# Nanobody mutations against an HPr-rel-A system PqqD family protein

The target was an HPr-rel-A system PqqD family protein from unclassified Candidatus Cloacimonadota, possibly a single domain of it.

Target sequence: MKTDKMKQLAISENGFIFDPETGYSYNVNETGHAIFKLLQKGMDKEAIAEQVIAEFDISKDHFDNDYEHFIQMLEALDLVEED

Starting nanobody, numbered sequentially like the target: EVQLQASGGGLVQAGGSLRLSCAASGRGVSTKIMAWFRQAPGKEREFVTAIDSRALISSYTDSVKGRFTISRDNAKNTVYLEMNSLKPEDTAVYYCATAQLGRRGLRLRPEDVDYWGQGTQVTVSS

Predicted structure:
Amino acid sequence: MKTDKMKQLAISENGFIFDPETGYSYNVNETGHAIFKLLQKGMDKEAIAEQVIAEFDISKDHFDNDYEHFIQMLEALDLVEED
Amino acid sequence: EVQLQASGGGLVQAGGSLRLSCAASGRGVSTKIMAWFRQAPGKEREFVTAIDSRALISSYTDSVKGRFTISRDNAKNTVYLEMNSLKPEDTAVYYCATAQLGRRGLRLRPEDVDYWGQGTQVTVSS
Repeated sequence: MKTDKMKQLAISENGFIFDPETGYSYNVNETGHAIFKLLQKGMDKEAIAEQVIAEFDISKDHFDNDYEHFIQMLEALDLVEED
Repeated sequence: EVQLQASGGGLVQAGGSLRLSCAASGRGVSTKIMAWFRQAPGKEREFVTAIDSRALISSYTDSVKGRFTISRDNAKNTVYLEMNSLKPEDTAVYYCATAQLGRRGLRLRPEDVDYWGQGTQVTVSS
């Protein structure tokens, strides 16, 4: 997974993102915000899982579903690329 | 197989607020992208906002960013549109809609929609 574009995007403390290439604005919820920021730091899924599960007190299955779905959304928005 | 019922429209003065609701039912509705489109008199139906099935991320067209907020309650199969700082240019019939995840993700066009609700009229007076 290539994250070069998303690393160039600013995300506000409220989870707002503007994509200048498309002109669309996005908002992410608290879980999406945490995942987005950790992806920007170059962390892998396992490392992100540890922090998000602890922070939000959710099950691993709940995290896996949110993470997989969020990555699919980011790919569909051209914010990340598959290898 | 999906049914959508939008409500909450009305007449409001510029600067005012409204909250639209869309009750959804049918097979697979919880796995769909939910969206709002609008159609002003004499214009084509245009995208306003969308939210993914897990409510992790939402998108907004430029003209409504910062003023409109989409949310969804999957327990009630209901999507909402909170509209603040309304302008006369927001006058339109508002349609809720569903879509599958495709190559445009949350940047939907009318042809990406699989089910349309009946519209609800929003009129913003100056």

Nothing was measured at the bench, so every structure and outcome here is a computational prediction.

## Round 1: L101->R and R104->Y

The CDR3 mutations L101->R and R104->Y ranked worse than the starting design, which remained the parent. L101 had rested against target M73, whereas arginine only grazed target Q72. R104 had brushed target A76 and L77, and tyrosine found no lasting contact. Losing the hydrophobic contact with M73 may have mattered, but the two effects could not be separated.

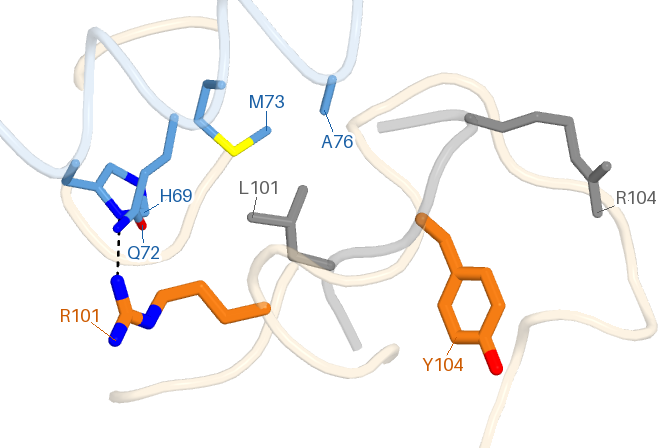
L101->R and R104->Y near target H69, Q72, M73 and A76, with old side chains in gray, new ones in orange and target residues in blue. In every panel, a dashed line is a polar contact in that particular model; the text follows the consensus of the predictions, so the two can differ.

## Round 2: G105->S

With G105->S in CDR3, the design ranked better and became the parent. Glycine had only skimmed target A76 and L77, while serine lay against target Y24. Binder L101 gained contact with target L77, and binder R104 met A76 and hydrogen-bonded to the backbone of target E75. Some contacts went, including the salt bridge from binder R107 to target D78. Serine is less flexible than glycine and may have favored a better-fitting loop shape.

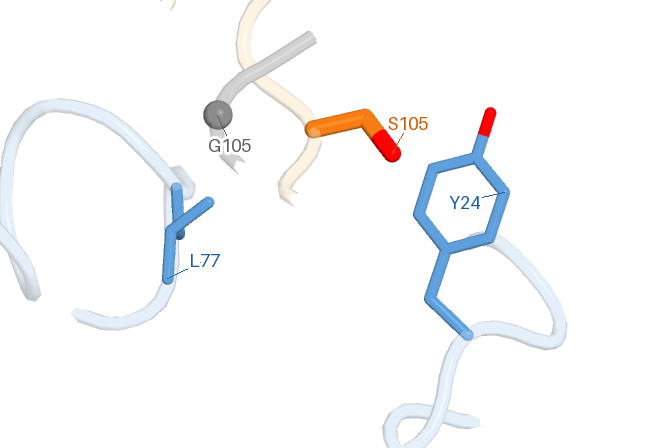
G105->S beside target Y24 and L77, with the old binder laid onto the new pose.

## Round 3: L56->G

L56->G in CDR2 ranked far worse and was dropped. Glycine kept the backbone hydrogen bond to target N29 but lost the leucine's contacts with target T31, D66 and F70. Its binder neighbors suffered too: A55 lost its bond to N29, and R54 its packing against D66. The leucine probably both filled a space between the target's helices and steadied the loop.

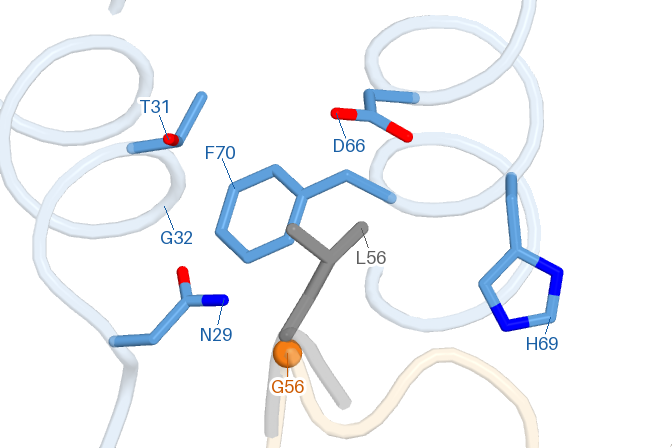
L56->G among target N29, T31, G32, D66, H69 and F70.

## Round 4: S58->A and R104->Q

Pairing S58->A in CDR2 with R104->Q in CDR3 left the ranking about the same, and the parent was kept. Alanine preserved the backbone hydrogen bond to target N27, which needs no hydroxyl. Glutamine touched target M73 in place of the arginine's contacts with target E75, A76 and D78, salt bridge included. Binder Y60 gained a backbone bond to target S25, so gains and losses may have balanced.

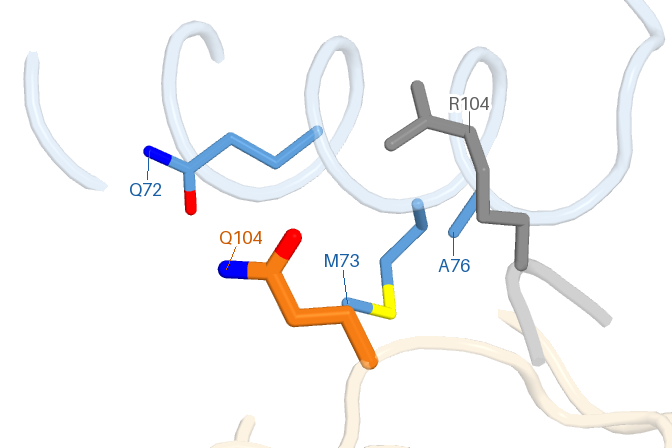
R104->Q near target Q72, M73 and A76, with the old binder laid onto the new pose.

## Round 5: R104->D

R104->D ranked worse, so arginine stayed. Aspartate made a backbone hydrogen bond with target A76, but the salt bridge to target D78 gave way to two negative charges close together. Neutral glutamine had been tolerated alongside S58->A, which suggests that repulsion mattered more than the missing bridge.

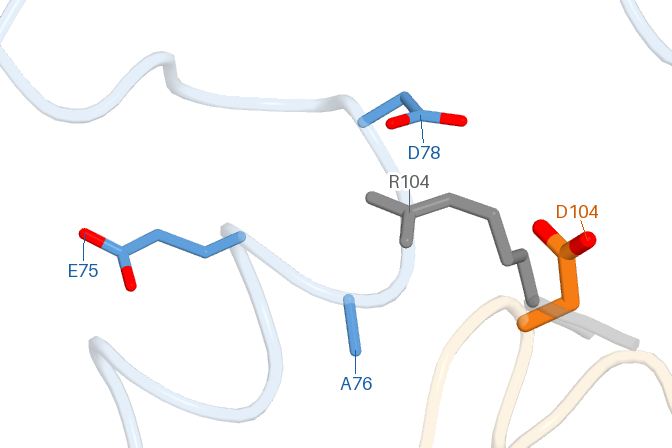
R104->D next to target E75, A76 and D78.

## Round 6: L56->A

The L56->A variant ranked worse than the parent and was set aside. Like glycine, alanine held the backbone bond to target N29 without reaching target T31, D66 or F70. A new contact between binder I57 and target L77 did not make up the difference. The milder penalty than with glycine could reflect a stiffer backbone, but both results pointed to a need for leucine's nonpolar bulk.

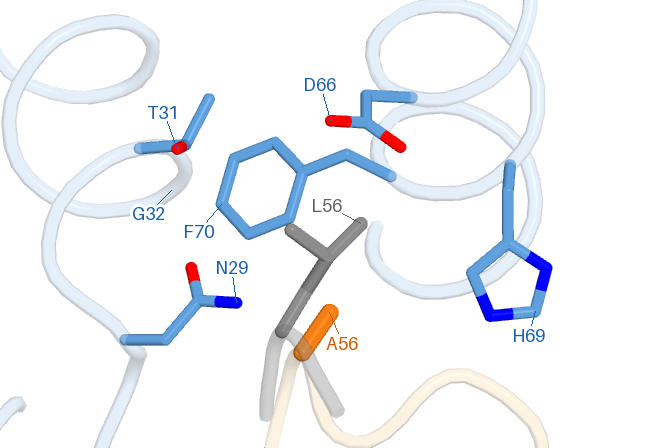
L56->A among target N29, T31, G32, D66, H69 and F70.

## Round 7: S53->I and S105->L

Together, S53->I in CDR2 and S105->L in CDR3 ranked far worse, and neither was kept. In the parent, S53 had lightly touched target H69 and S105 had lain against target Y24. The variant could not be placed reliably on the target, leaving no new contacts to interpret. Either larger, hydrophobic side chain might have crowded the interface or distorted its loop.

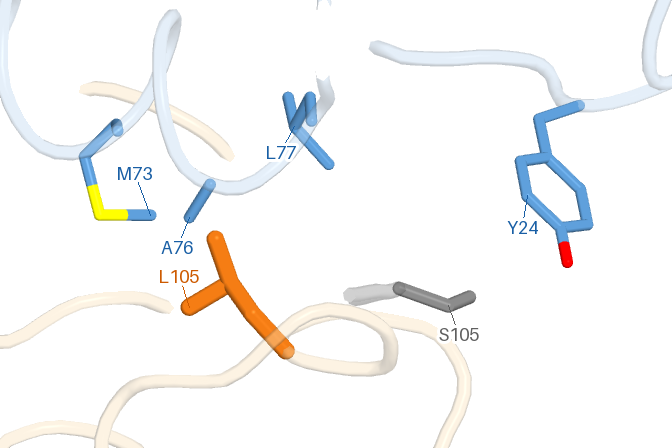
S105->L with target Y24, M73, A76 and L77.

## Round 8: S58->E

On its own, S58->E ranked far worse and was discarded. The backbone hydrogen bond to target N27 survived, and the contacts did not explain the drop. Since alanine had been accommodated in round 4, glutamate's length or its negative charge against an acidic target was a plausible cause.

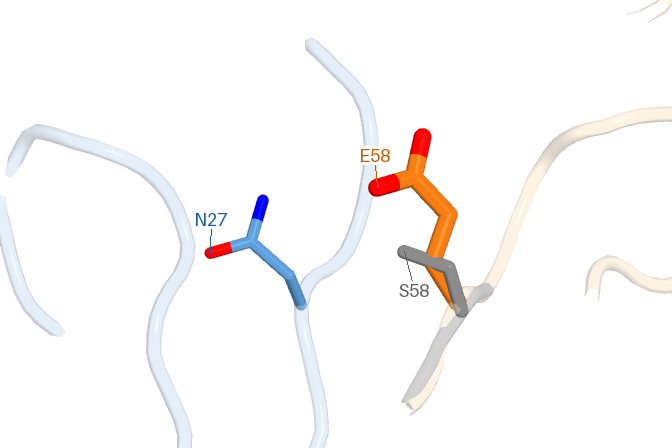
S58->E beside target N27.

## Round 9: D52->L

D52->L in CDR2 also ranked far worse, leaving the parent unchanged. Aspartate had hydrogen-bonded to target H69 and sat against target M73, whereas the leucine variant had no dependable predicted placement. Leucine is similar in shape but cannot accept side-chain hydrogen bonds, so polarity here may have supported the interface or the CDR2 turn itself.

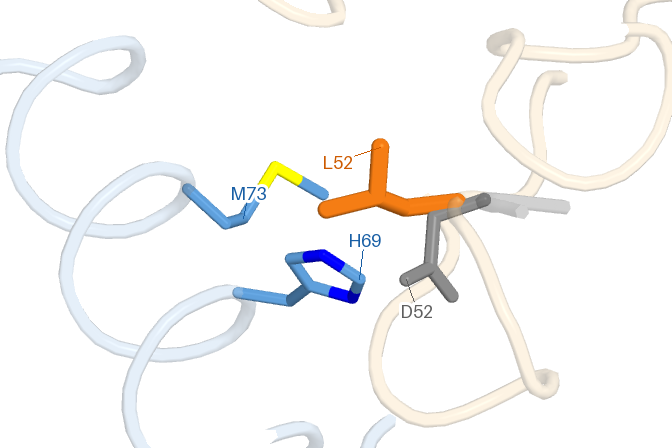
D52->L near target H69 and M73.

## Round 10: L106->I and L108->R

The CDR3 pair L106->I and L108->R ranked better and was carried forward. L106 had leaned on target Y26, while isoleucine only brushed target A76. L108 had made no consistent contact, but arginine lay against target Y24 and L77 and hydrogen-bonded to Y26. Its long stem and polar tip seemed suited to this patch of tyrosines and leucine.

The pose also shifted. Binder I33 reached target M73, binder F47 met target Y24 and binder R54 bonded to target H62, while binder D52 lost its bond to target H69. With so much rearranged, neither mutation could be credited alone.

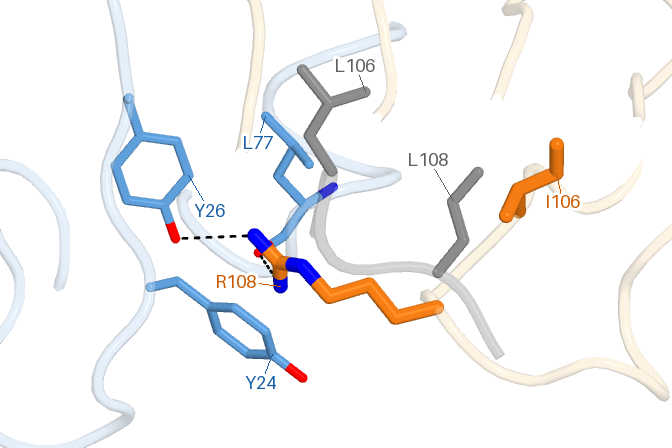
L108->R and L106->I with target Y24, Y26 and L77, the old binder laid onto the new pose.

## Round 11: I33->P and S105->G

Combining I33->P in CDR1 with S105->G in CDR3 gave a design that ranked far worse and was not retained. In the parent, I33 touched target M73 and S105 touched target A76; the variant's position on the target was too uncertain to read. Proline may have disturbed the local backbone, and glycine reversed the gain of round 2, so either could have contributed.

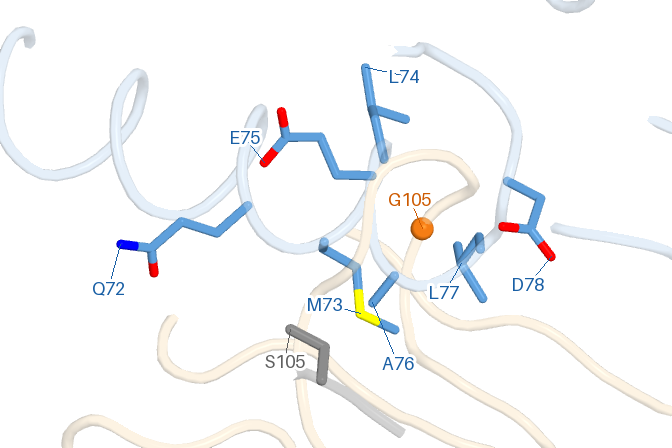
S105->G near target M73, A76, L77 and D78, with the variant laid onto the earlier design's pose.

## Round 12: I106->R and R107->H

I106->R with R107->H ranked about level with the parent, which stayed in place. Position 106 went from a faint contact with target A76 to a salt bridge with target D78, while position 107 gave up its own bridge to D78 and settled against target L77. Binder K65 lost contact with target S25. In effect the charge pair moved over by one residue, which may explain the even result.

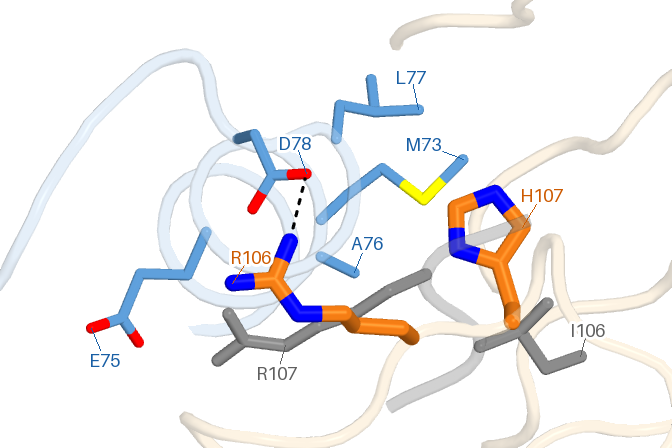
R107->H and I106->R near target A76, L77 and D78.

## Round 13: S59->N

The ranking hardly moved with S59->N in CDR2, and serine was retained. Asparagine kept the serine's contacts with target Y26 and L77 and added a hydrogen bond to the backbone of target S25. Either small polar residue appeared to fit, and the extra bond brought no evident advantage.

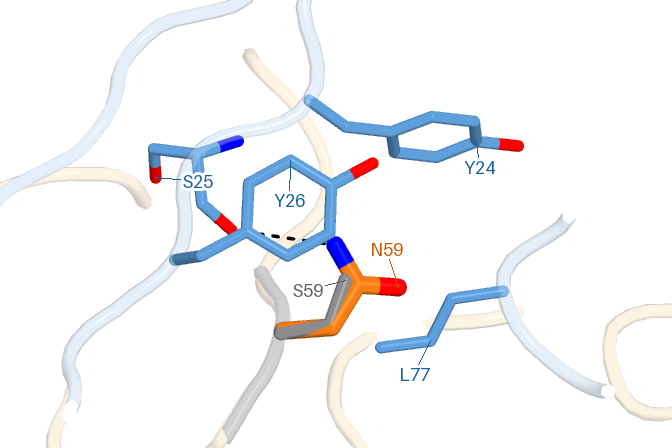
S59->N beside target Y24, S25, Y26 and L77.

## Round 14: L56->M and S58->Y

The CDR2 mutations L56->M and S58->Y ranked far worse and were rejected. Both positions kept their backbone bonds. Methionine added packing against target N29 and H69 to the leucine's contacts, and tyrosine lay against target N27 and V28. The pose shifted, however, separating binder I33, F47 and R54 from target M73, Y24 and H62, respectively. Given the glutamate result, a large residue at 58 was suspect, though methionine could not be cleared.

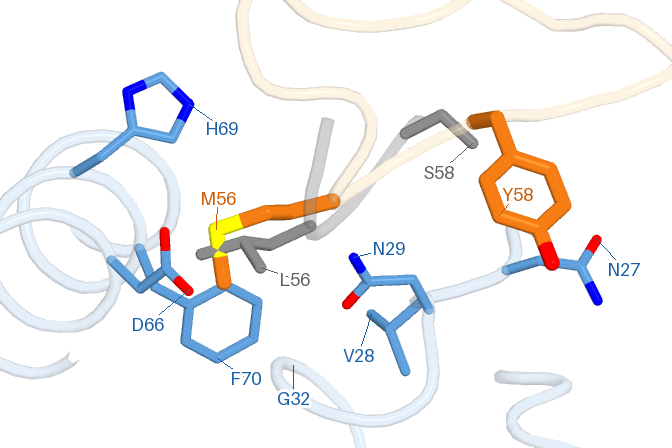
L56->M and S58->Y among target N27, V28, N29, D66, H69 and F70.

## Round 15: I51->Y

Making I51->Y in CDR2 produced a design that ranked far worse, so isoleucine remained. It had only grazed target M73, and tyrosine held no stable target contact. Binder R54 lost its bond to target H62, while binder R107 gained contact with target A76. These small changes hardly accounted for the drop. Position 51 usually faces into a nanobody's fold, where a bulky ring could have unsettled CDR2.

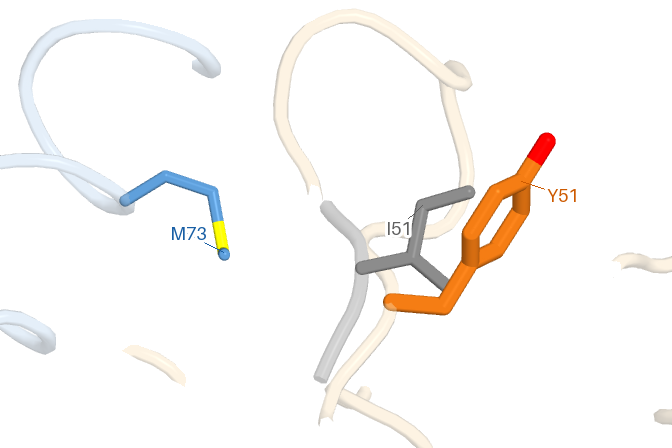
I51->Y near target M73.

## Round 16: S58->G and S59->L

S58->G and S59->L ranked worse as a pair, and the parent stood. Glycine maintained the backbone bond to target N27, and leucine added target Y24 to the serine's contacts with Y26 and L77. Elsewhere, binder I57 left target F70, binder I33 left target M73 and binder R54 lost its bond to target H62. Flexibility at 58 or bulk at 59 may have loosened the fit against the target's helix.

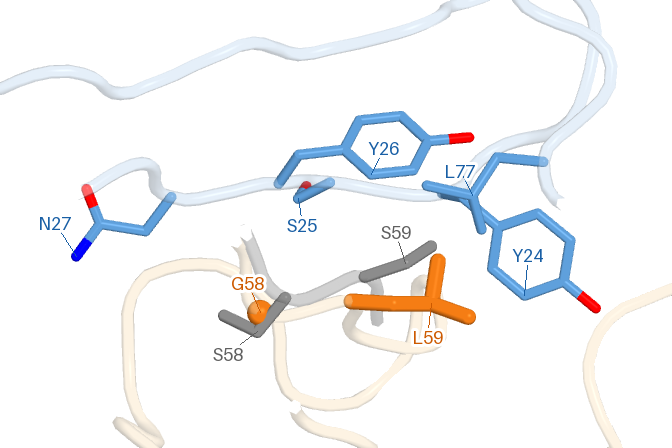
S59->L and S58->G along target Y24, S25, Y26, N27 and L77.

## Round 17: R107->I

R107->I in CDR3 ranked better and gave a new parent. In place of the arginine's salt bridge to target D78, isoleucine nestled against target A76 and made a backbone hydrogen bond with it. Binder I106 gained contact with D78 and binder S59 bonded to the backbone of target S25, although binder R108 lost its bond to target Y26. A close fit at the end of the target's helix was apparently worth more than the charge pair.

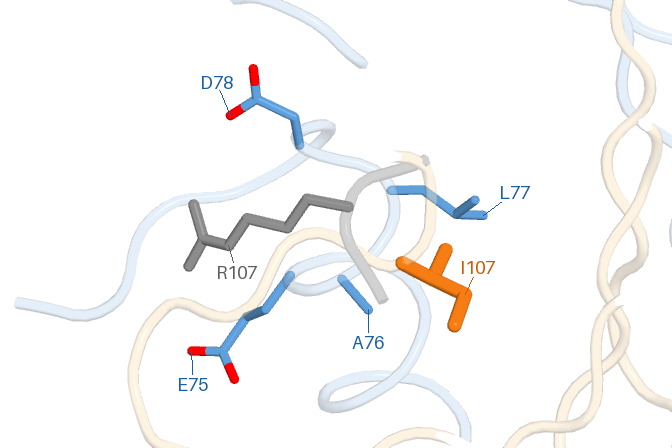
R107->I beside target E75, A76, L77 and D78.

## Round 18: L101->F

Against this parent, L101->F ranked worse and was not adopted. Leucine had touched target Q72, and the ring extended that contact to target H69 and M73. Binder D52 regained its bond to H69, but binder S53 lost its own, binder I33 left M73 and binder R54 lost its bond to target H62. The ring seemed to gain its contacts at the expense of others.

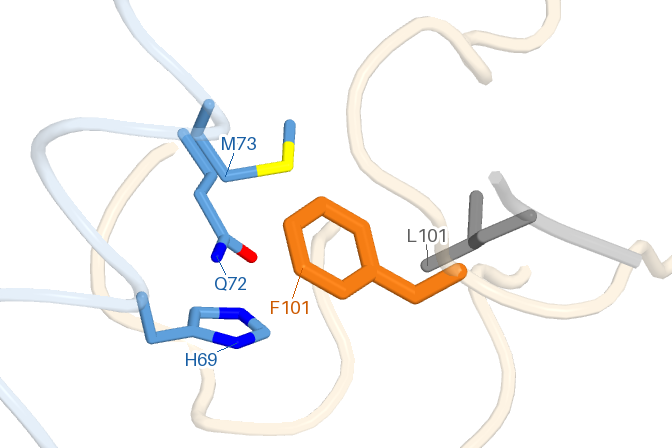
L101->F against target H69, Q72 and M73, with the old binder laid onto the new pose.

## Round 19: I107->P

I107->P ranked worse, and isoleucine was kept. Proline still touched target A76, but the backbone hydrogen bond was gone, consistent with proline's lack of an amide hydrogen. Binder S59 also lost its bond to target S25, and binder R108 recovering its bond to target Y26 did not compensate. This suggested that the backbone bond had been part of isoleucine's advantage.

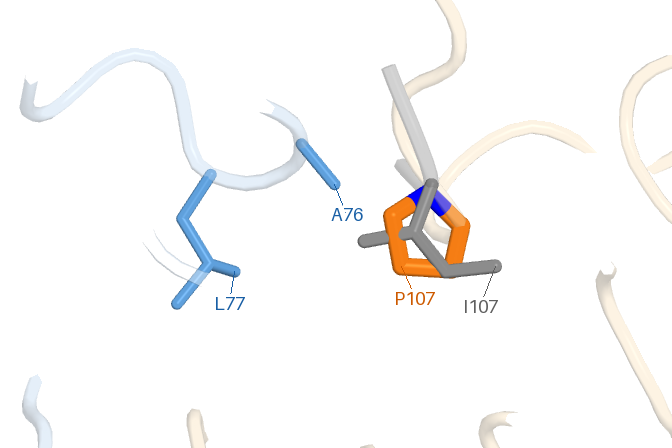
I107->P beside target A76 and L77.

## The final design and what the target wants

The best design came from round 17 and carried G105->S, L106->I, R107->I and L108->R, all in CDR3. It ranked far better than the start, and its interface was predicted with confidence.

Final sequence: EVQLQASGGGLVQAGGSLRLSCAASGRGVSTKIMAWFRQAPGKEREFVTAIDSRALISSYTDSVKGRFTISRDNAKNTVYLEMNSLKPEDTAVYYCATAQLGRRSIIRRPEDVDYWGQGTQVTVSS

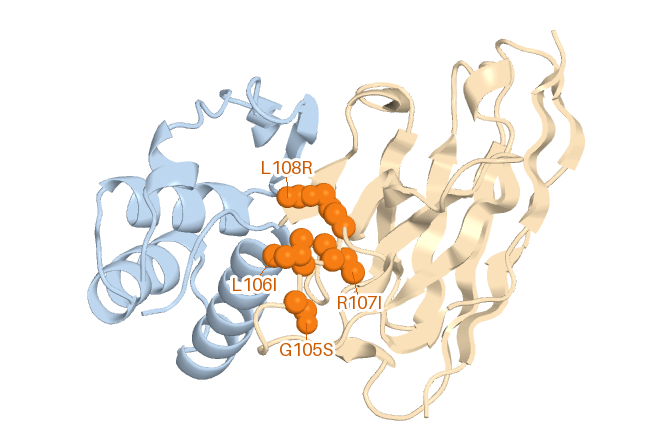
The whole final complex, with the target in pale blue, the binder in pale orange and side chains that differ from the start as orange spheres.

The predictions favored a binder that ran along the target's strand, with backbone hydrogen bonds from binder L56, S58 and Y60 to target N29, N27 and S25. Hydrophobic side chains carried this contact onto the helices: binder L56 met target T31, D66 and F70, and binder I57 met target Y26, V28, F70, M73 and L77. Position 58 did best with serine or alanine, and 59 with a small polar residue. Binder D52 and I33 flanked target M73, while binder S53 bonded to target H69 and binder R54 to target H62 and D66.

In CDR3, the predictions favored leucine at 101, serine at 105 and isoleucine at 107, with its backbone bonded to target A76. Arginine at 108, introduced together with I106, covered target Y24 and L77. A salt bridge to target D78 appeared dispensable.

The changes to avoid, by these predictions, were shrinking L56, replacing D52 with leucine, placing aromatic rings at 51 or 101, introducing acidic residues at 58 or 104, and putting proline at 107. Extra contacts at a mutated position often failed to help when others were lost across the interface.